# Substitutions in a minibinder against SsrA-binding protein

The target was SsrA-binding protein from Candidatus Saccharibacteria.

Target sequence: MVKKRPEPPSIVNRRAFYDYHVQTQNELTAGMVLSGAEVRAIRDGRANLKGAFVSVKNDELWLNNASLSLRASGPGNDITVDSRPRKLLASKKQISDLIKAKQSGLTIVPIKILAGGRYIKAVIAPAKGKKTYDKRQVLKKRAEMRDIRQADKLRRKATT

Starting minibinder sequence: PPAEDFTRAEIRALLAAAADMLGIDGEGESLDDFTDSVLRSFLRLQLPGLDADDDAAFRAVLDRMREAAQ

The two are predicted to dock like this:
Amino acid sequence: MVKKRPEPPSIVNRRAFYDYHVQTQNELTAGMVLSGAEVRAIRDGRANLKGAFVSVKNDELWLNNASLSLRASGPGNDITVDSRPRKLLASKKQISDLIKAKQSGLTIVPIKILAGGRYIKAVIAPAKGKKTYDKRQVLKKRAEMRDIRQADKLRRKATT
Amino acid sequence: PPAEDFTRAEIRALLAAAADMLGIDGEGESLDDFTDSVLRSFLRLQLPGLDADDDAAFRAVLDRMREAAQ
């Protein structure tokens, strides 16, 4: 049997779990308002969710900074990268829950785009950034190592 | 087009599309769980010929969908 990659069922945001503590228990799935070209790009796997986030404005959900590589029909056409906001379609309760999460200081991030169904949907979740916590721990370790080197330098003074 | 121009079969197809796209497929959610903004965007996608700014046409189709969902 020839090993053939199946049509991708989803486009994963590989940065989501690296950059954030994602609340997977609070994931939700929302519809997406897309043009035909955008649907084709997503089904072809020509999307990048790195750095994408969901904003709420006037009780509406918007997926921002999701880059889609749009091509005209046919080979050799120019590639246009489009990162404009795209409306998400969710229930009143889902939107309300996400507003509360944002008010508590969380970020809403896309986890993946489900490309396999009749309608393309986004899985999104509240998340808390790791980068600030990781930076603090790295700075602590650097300070600790600097103190160790300084103590070793003073001990070695007697050998010079 | 006016809501009266849609057959009952077409209205039920819109309900099936809403169930799929919005996730109201028997999970206890109904059209009333969604804002007019979301429902207007949904109908604009399903009915490209619908004048998206025609509030009367939007509400008439939505009312028929609500009636048929009962």

Every structure and binding outcome described here was computed rather than measured.

## Phe34 to Val

The starting design served as the first incumbent, the design to beat. Its loop residue Phe34, which rested against target Ala90 and Ser91, was changed to Val. Much weaker binding was computed for this substitution. The mutant could not be placed reliably on the target, perhaps because valine was too short to cover the surface beneath the ring.

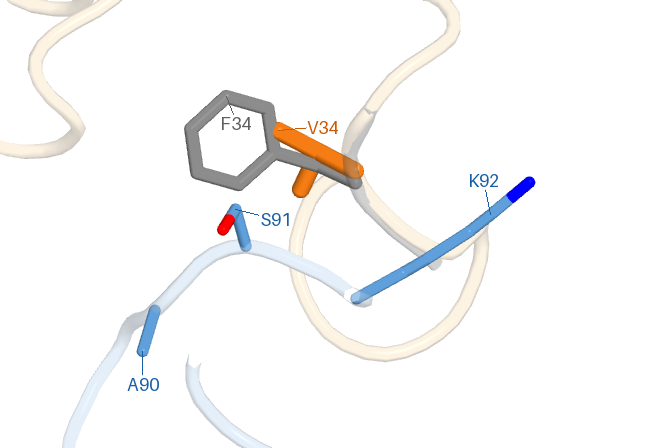
Binder Phe34 to Val, with the old side chain in gray, the new one in orange, and target Ala90, Ser91 and Lys92 in blue. These views use one predicted model apiece and draw its polar contacts as dashes; the text follows the consensus of the predictions, so the two can differ.

## Asp20 to Asn

Asp20, in the binder's first helix, lay against target Tyr119 and made both a backbone hydrogen bond and a salt bridge with target Lys121. The Asn20 mutant's predicted affinity decreased. The neutral amide kept the packing and backbone bond but lost the salt bridge, and binder Gln46 lost its hydrogen bond to target Tyr119. Since Asp and Asn are similar in shape, the missing charge was the likely cause.

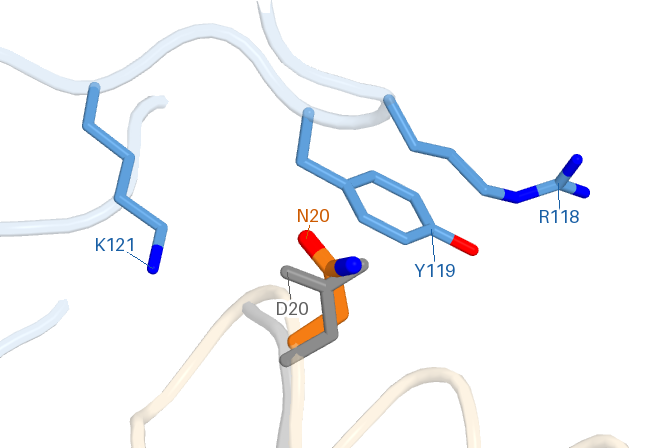
Binder Asp20 to Asn, with target Arg118, Tyr119 and Lys121.

## Ser41 to Val

Ser41, in the binder's second helix, hydrogen-bonded to target Lys87. Relative to the incumbent, Val here greatly weakened the modelled association. No dependable binding pose emerged. Valine has no hydroxyl to offer the lysine, and its branched side chain may also have crowded the site.

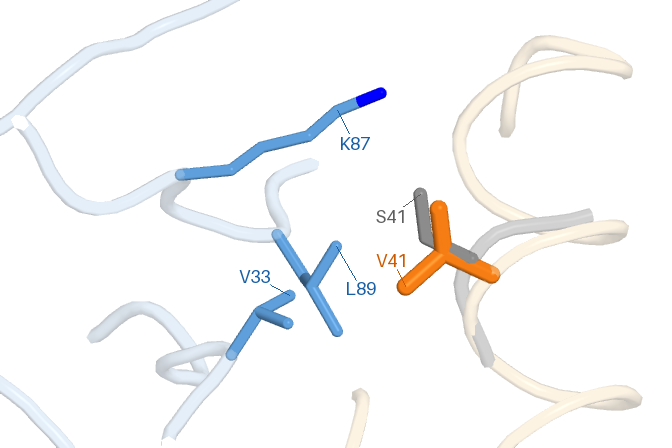
Binder Ser41 to Val, with target Val33, Lys87 and Leu89.

## Phe34 to Ile

Binder Phe34, which covered target Ala90 and Ser91, was next replaced by Ile. The predicted effect on affinity was severely detrimental. The arrangement of the complex became uncertain, as with Val34, suggesting that a branched hydrophobic group could not stand in for the flat ring.

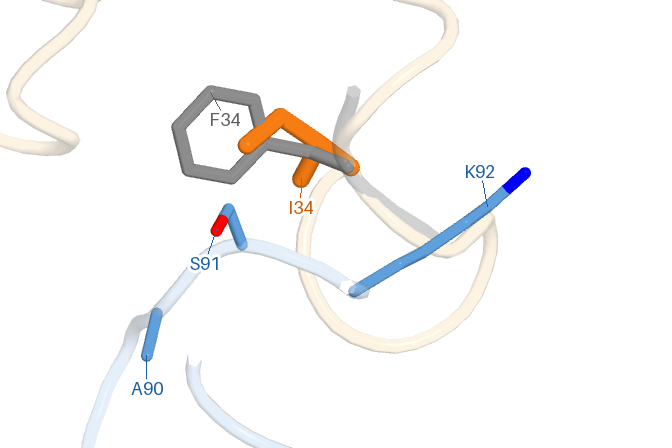
Binder Phe34 to Ile, with target Ala90, Ser91 and Lys92.

## Leu22 to Phe, Asp33 to Asn and Leu45 to Asp

Binder Leu22 and Leu45 touched target Leu89 and Val33, respectively, while binder Asp33 shared a backbone-to-backbone hydrogen bond with target Lys92. Consider Phe22, Asn33 and Asp45 together: relative to the incumbent, predicted affinity was lowered.

Phe22 and Asn33 preserved the old contacts, but Asp45 only grazed target Leu34, and binder Met21 lost its packing against target Leu89. Reduced hydrophobic contact was a plausible cause, although no single substitution could be blamed.

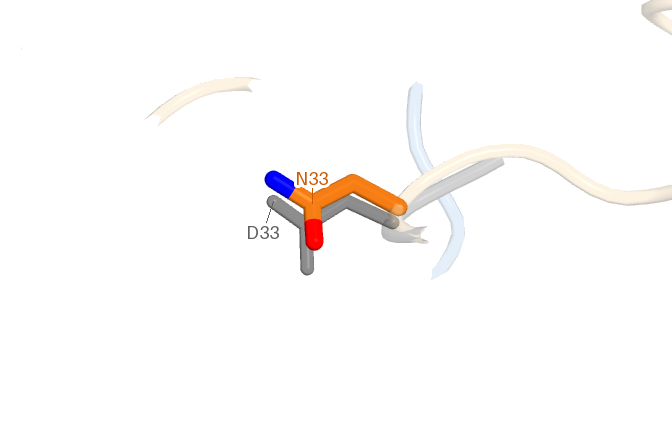
Binder Asp33 to Asn, with no target residue near enough to be drawn.

## Asp33 to Gln, Phe34 to Tyr and Ser37 to Gln

Binder Asp33 bonded to the backbone of target Lys92, binder Phe34 lay on target Ala90 and Ser91, and binder Ser37 hydrogen-bonded to target Glu60 and Lys87. Much weaker binding was computed for the mutant carrying Gln33, Tyr34 and Gln37.

The two loop positions kept their contacts. Gln37 lost the serine's bonds, instead lying against target Glu60 and bonding to the backbone of target Asn58, while binder Arg44 came close to the like charge of target Lys87. This disturbed polar network may have been responsible, but the substitutions were not tested separately.

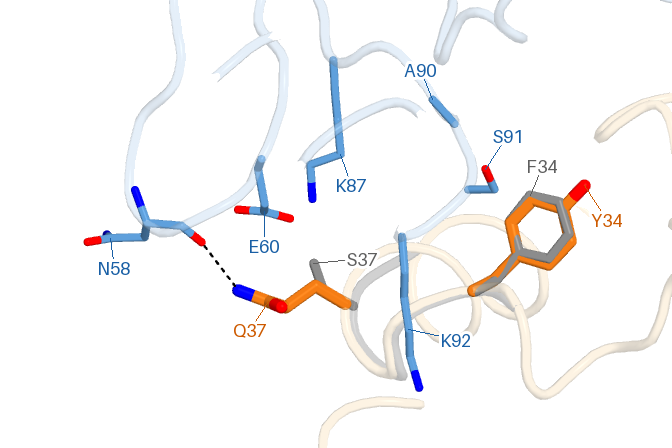
Binder Phe34 to Tyr and Ser37 to Gln, with target Asn58, Glu60, Lys87, Ala90, Ser91 and Lys92.

## Leu22 to Phe, Ser41 to Gly and Leu45 to Val

Binder Leu22, Ser41 and Leu45, which contacted target Leu89, Lys87 and Val33, respectively, became Phe, Gly and Val. This mutant's predicted affinity decreased sharply. Without a reliable pose, contacts could not explain the result. Glycine removes the hydroxyl and tends to destabilize helices, making it one possible contributor.

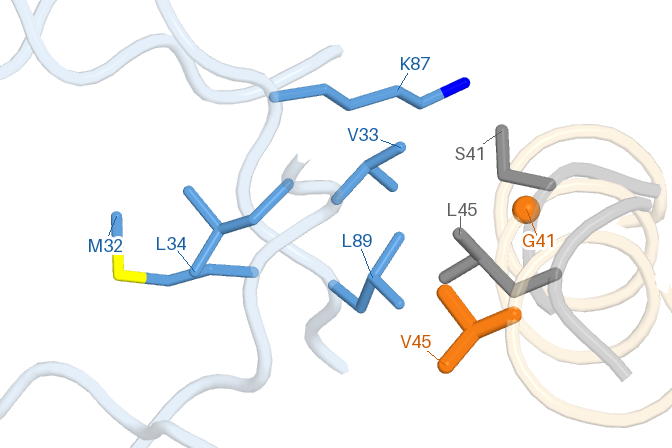
Binder Ser41 to Gly and Leu45 to Val, with target Met32, Val33, Leu34, Lys87 and Leu89.

## Phe34 to Gln

Gln replaced binder Phe34, the ring lying over target Ala90 and Ser91. Relative to the incumbent, this greatly weakened the predicted association. The mutant found no convincing position on the target. A flexible, polar side chain probably could not reproduce the ring's broad packing.

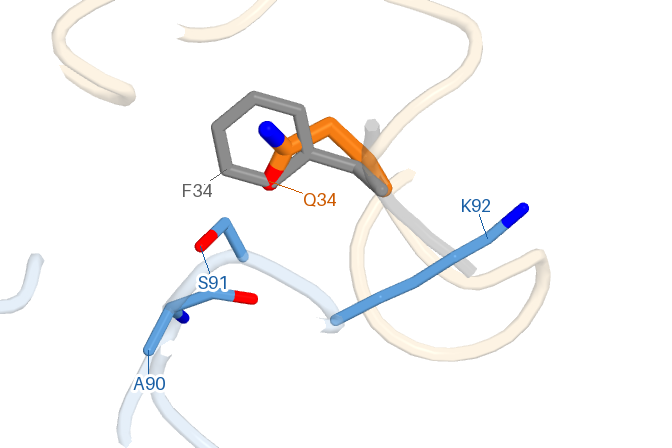
Binder Phe34 to Gln, superimposed on the incumbent's pose, with target Ala90, Ser91 and Lys92.

## Ser37 to Thr

Ser37, in the binder's second helix, hydrogen-bonded to target Glu60 and Lys87 and was changed to Thr. The expected effect on affinity was strongly detrimental. Although threonine retained a hydroxyl, it lost these bonds and merely rested against Glu60. Its extra methyl group probably prevented the geometry that serine had adopted.

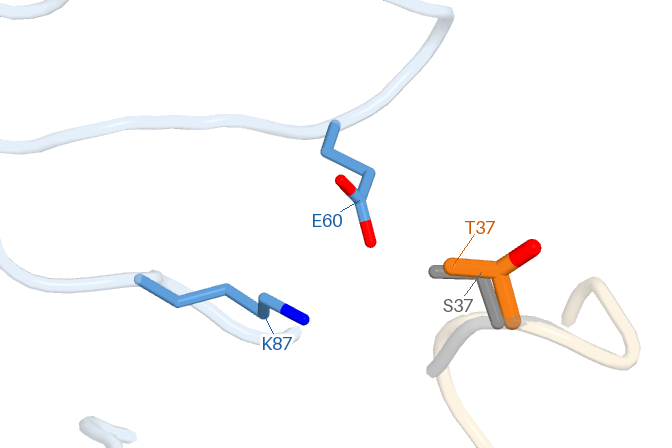
Binder Ser37 to Thr, with target Glu60 and Lys87.

## Thr35 to Ser

Thr35, in the binder's loop, pressed against target Lys92. Consider Ser in its place: relative to the incumbent, predicted affinity was greatly raised, and this mutant became the new incumbent.

Ser35 only brushed Lys92, so the contacts did not explain the gain. Removing the methyl group may have let the loop settle with less strain.

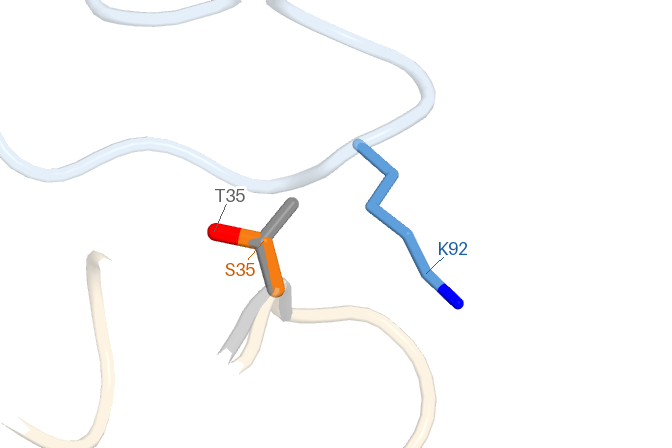
Binder Thr35 to Ser, with target Lys92.

## Glu29 to Leu

With Ser35 carried forward, Leu replaced binder Glu29, a loop residue in light contact with target Ser91 and Gln94. Much weaker binding was computed for this substitution.

Leu29 made no consistent target contact. Binder Leu22 and Ser41 gained packing against target Ala90 and Leu89, respectively, but binder Ala17 and Asp20 lost theirs against target Tyr119, and the salt bridge to target Lys121 disappeared. A peripheral change had apparently shifted the binder at the expense of its first helix.

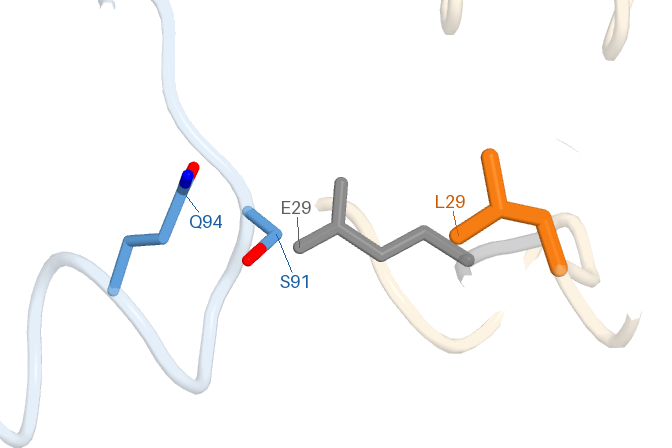
Binder Glu29 to Leu, with target Ser91 and Gln94.

## Ala17 to Ser

Ala17, in the binder's first helix, sat against target Tyr119. The Ser17 mutant's predicted affinity was roughly maintained, and the incumbent stayed. Serine kept the packing and added a hydrogen bond to Tyr119, whose benefit may have been offset by the cost of removing water from the hydroxyl.

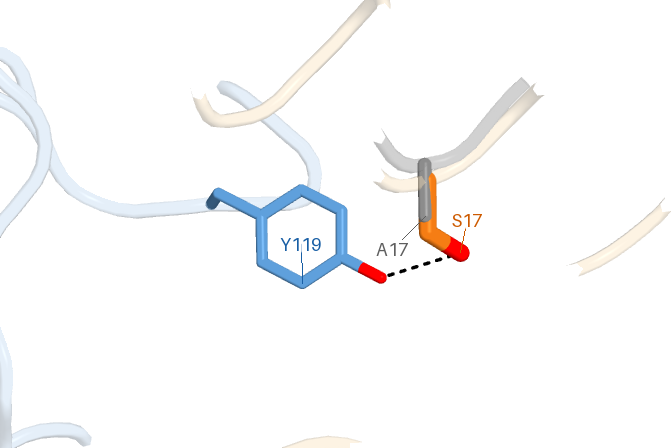
Binder Ala17 to Ser, with target Tyr119.

## Leu22 to Gln, Glu29 to Pro and Asp32 to Glu

Binder Leu22 touched target Leu89, binder Glu29 grazed target Ser91 and Gln94, and binder Asp32 made a backbone hydrogen bond with target Lys92. Relative to the incumbent, Gln22, Pro29 and Glu32 together greatly weakened the modelled association. No trustworthy complex was obtained. Lost hydrophobic packing or a loop constrained by proline could have contributed, but the effects could not be separated.

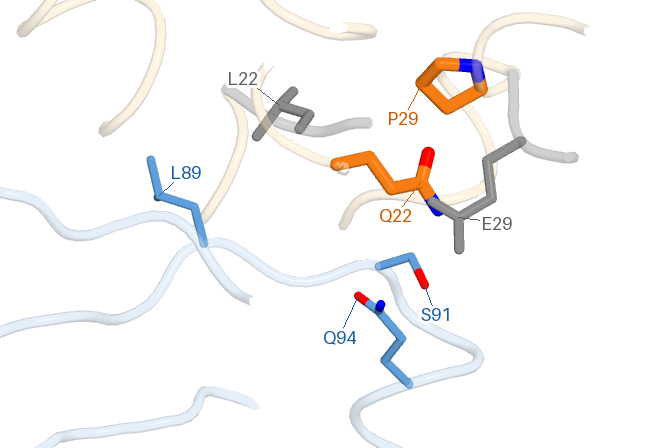
Binder Leu22 to Gln and Glu29 to Pro, with target Leu89, Ser91 and Gln94.

## Glu29 to His

Binder Glu29, which skimmed target Ser91 and Gln94, was changed to His. Essentially no effect on affinity was predicted, and the incumbent was retained. Histidine made the same faint contacts. Taken with the Leu29 result, this suggested that polarity mattered more here than negative charge.

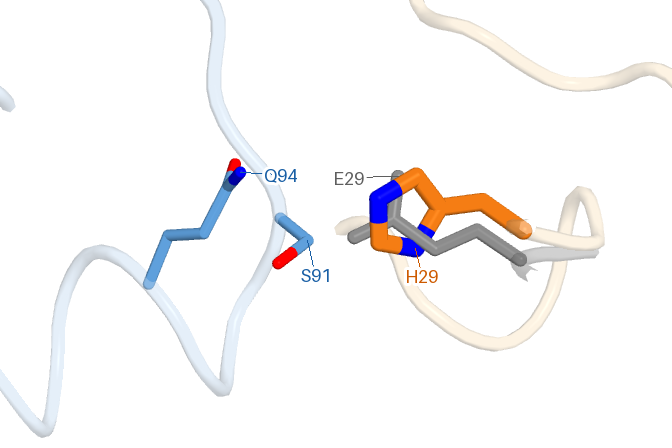
Binder Glu29 to His, with target Ser91 and Gln94.

## Phe34 to Asn, Ser35 to Ala and Ser37 to Val

Binder Phe34 covered target Ala90 and Ser91, binder Ser35 brushed target Lys92, and binder Ser37 bonded to target Glu60 and Lys87. Consider Asn34, Ala35 and Val37 together: predicted affinity fell far below the incumbent's. The binding pose was unresolved. Losing both the ring and the Ser37 hydroxyl was a likely cause given the earlier single substitutions, although each change's share remained unknown.

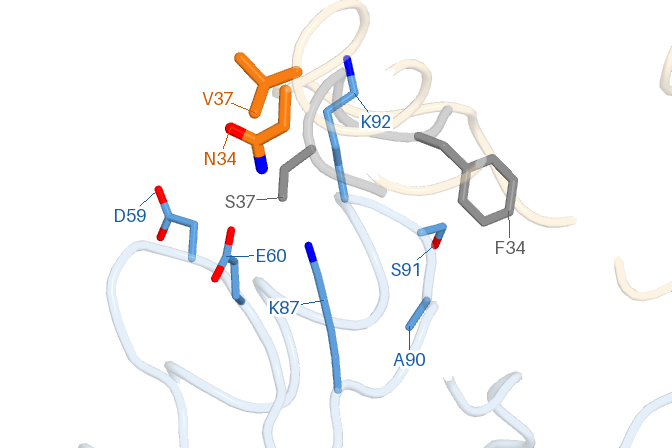
Binder Phe34 to Asn and Ser37 to Val, superimposed on the incumbent's pose, with target Asp59, Glu60, Lys87, Ala90, Ser91 and Lys92.

## Ala17 to Ser, Leu45 to Val and Gln46 to Asn

Binder Ala17 and Gln46 both lay against target Tyr119, with Gln46 also hydrogen-bonding to it, and binder Leu45 touched target Val33. Tighter binding was computed for Ser17, Val45 and Asn46 together, and this mutant became the incumbent.

Ser17 kept its packing and hydrogen-bonded to both target Arg118 and Tyr119. Asn46 preserved the glutamine's contacts, while Val45 scarcely reached Val33. Ser17 alone had been neutral and had lacked the Arg118 bond, so the shorter side chains at 45 and 46 may have allowed a better fit. The gain could be credited only to the combination.

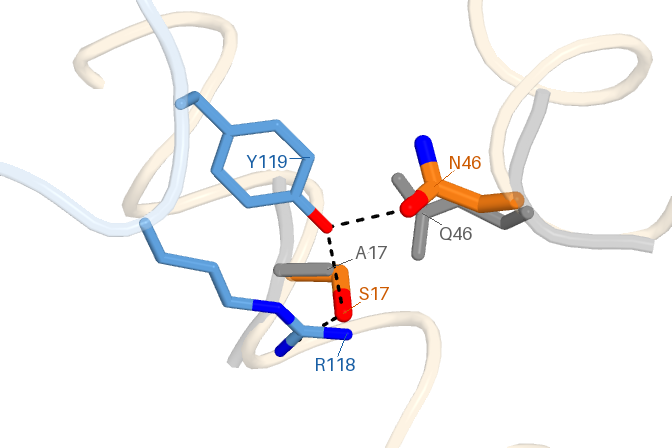
Binder Ala17 to Ser and Gln46 to Asn, with target Arg118 and Tyr119.

## The design with Ser17, Ser35, Val45 and Asn46

The best design overall carried Ala17 to Ser, Thr35 to Ser, Leu45 to Val and Gln46 to Asn. It was predicted to bind far better than the starting design, with a confidently modelled interface.

Final sequence: PPAEDFTRAEIRALLASAADMLGIDGEGESLDDFSDSVLRSFLRVNLPGLDADDDAAFRAVLDRMREAAQ

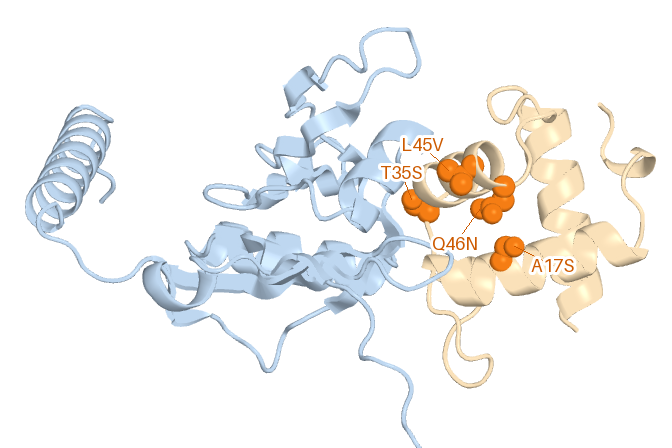
The whole final complex, with the target in pale blue, the binder in pale orange, and the side chains that differ from the start as orange spheres.

## What the predictions favored

In the binder's loop, the predictions favored Phe34 against target Ala90 and Ser91, Ser over Thr at 35, and a polar residue at 29. Binder positions 32 and 33 held target Lys92 through backbone hydrogen bonds.

In the helices, they favored small serines at binder positions 37 and 41, both bonding to target Lys87 and the former also to target Glu60, and a negative charge at binder position 20 opposite target Lys121. Binder Met21, Leu22 and Val38 supplied hydrophobic packing around target Leu89, although none was varied alone. Short polar side chains at binder positions 17 and 46, accompanied by Val45, suited the target's Arg118 and Tyr119 loop.

The predictions argued against Val, Ile or Gln at binder position 34, larger or branched side chains at 37, Val at 41, Leu at 29, and removal of the charge at 20.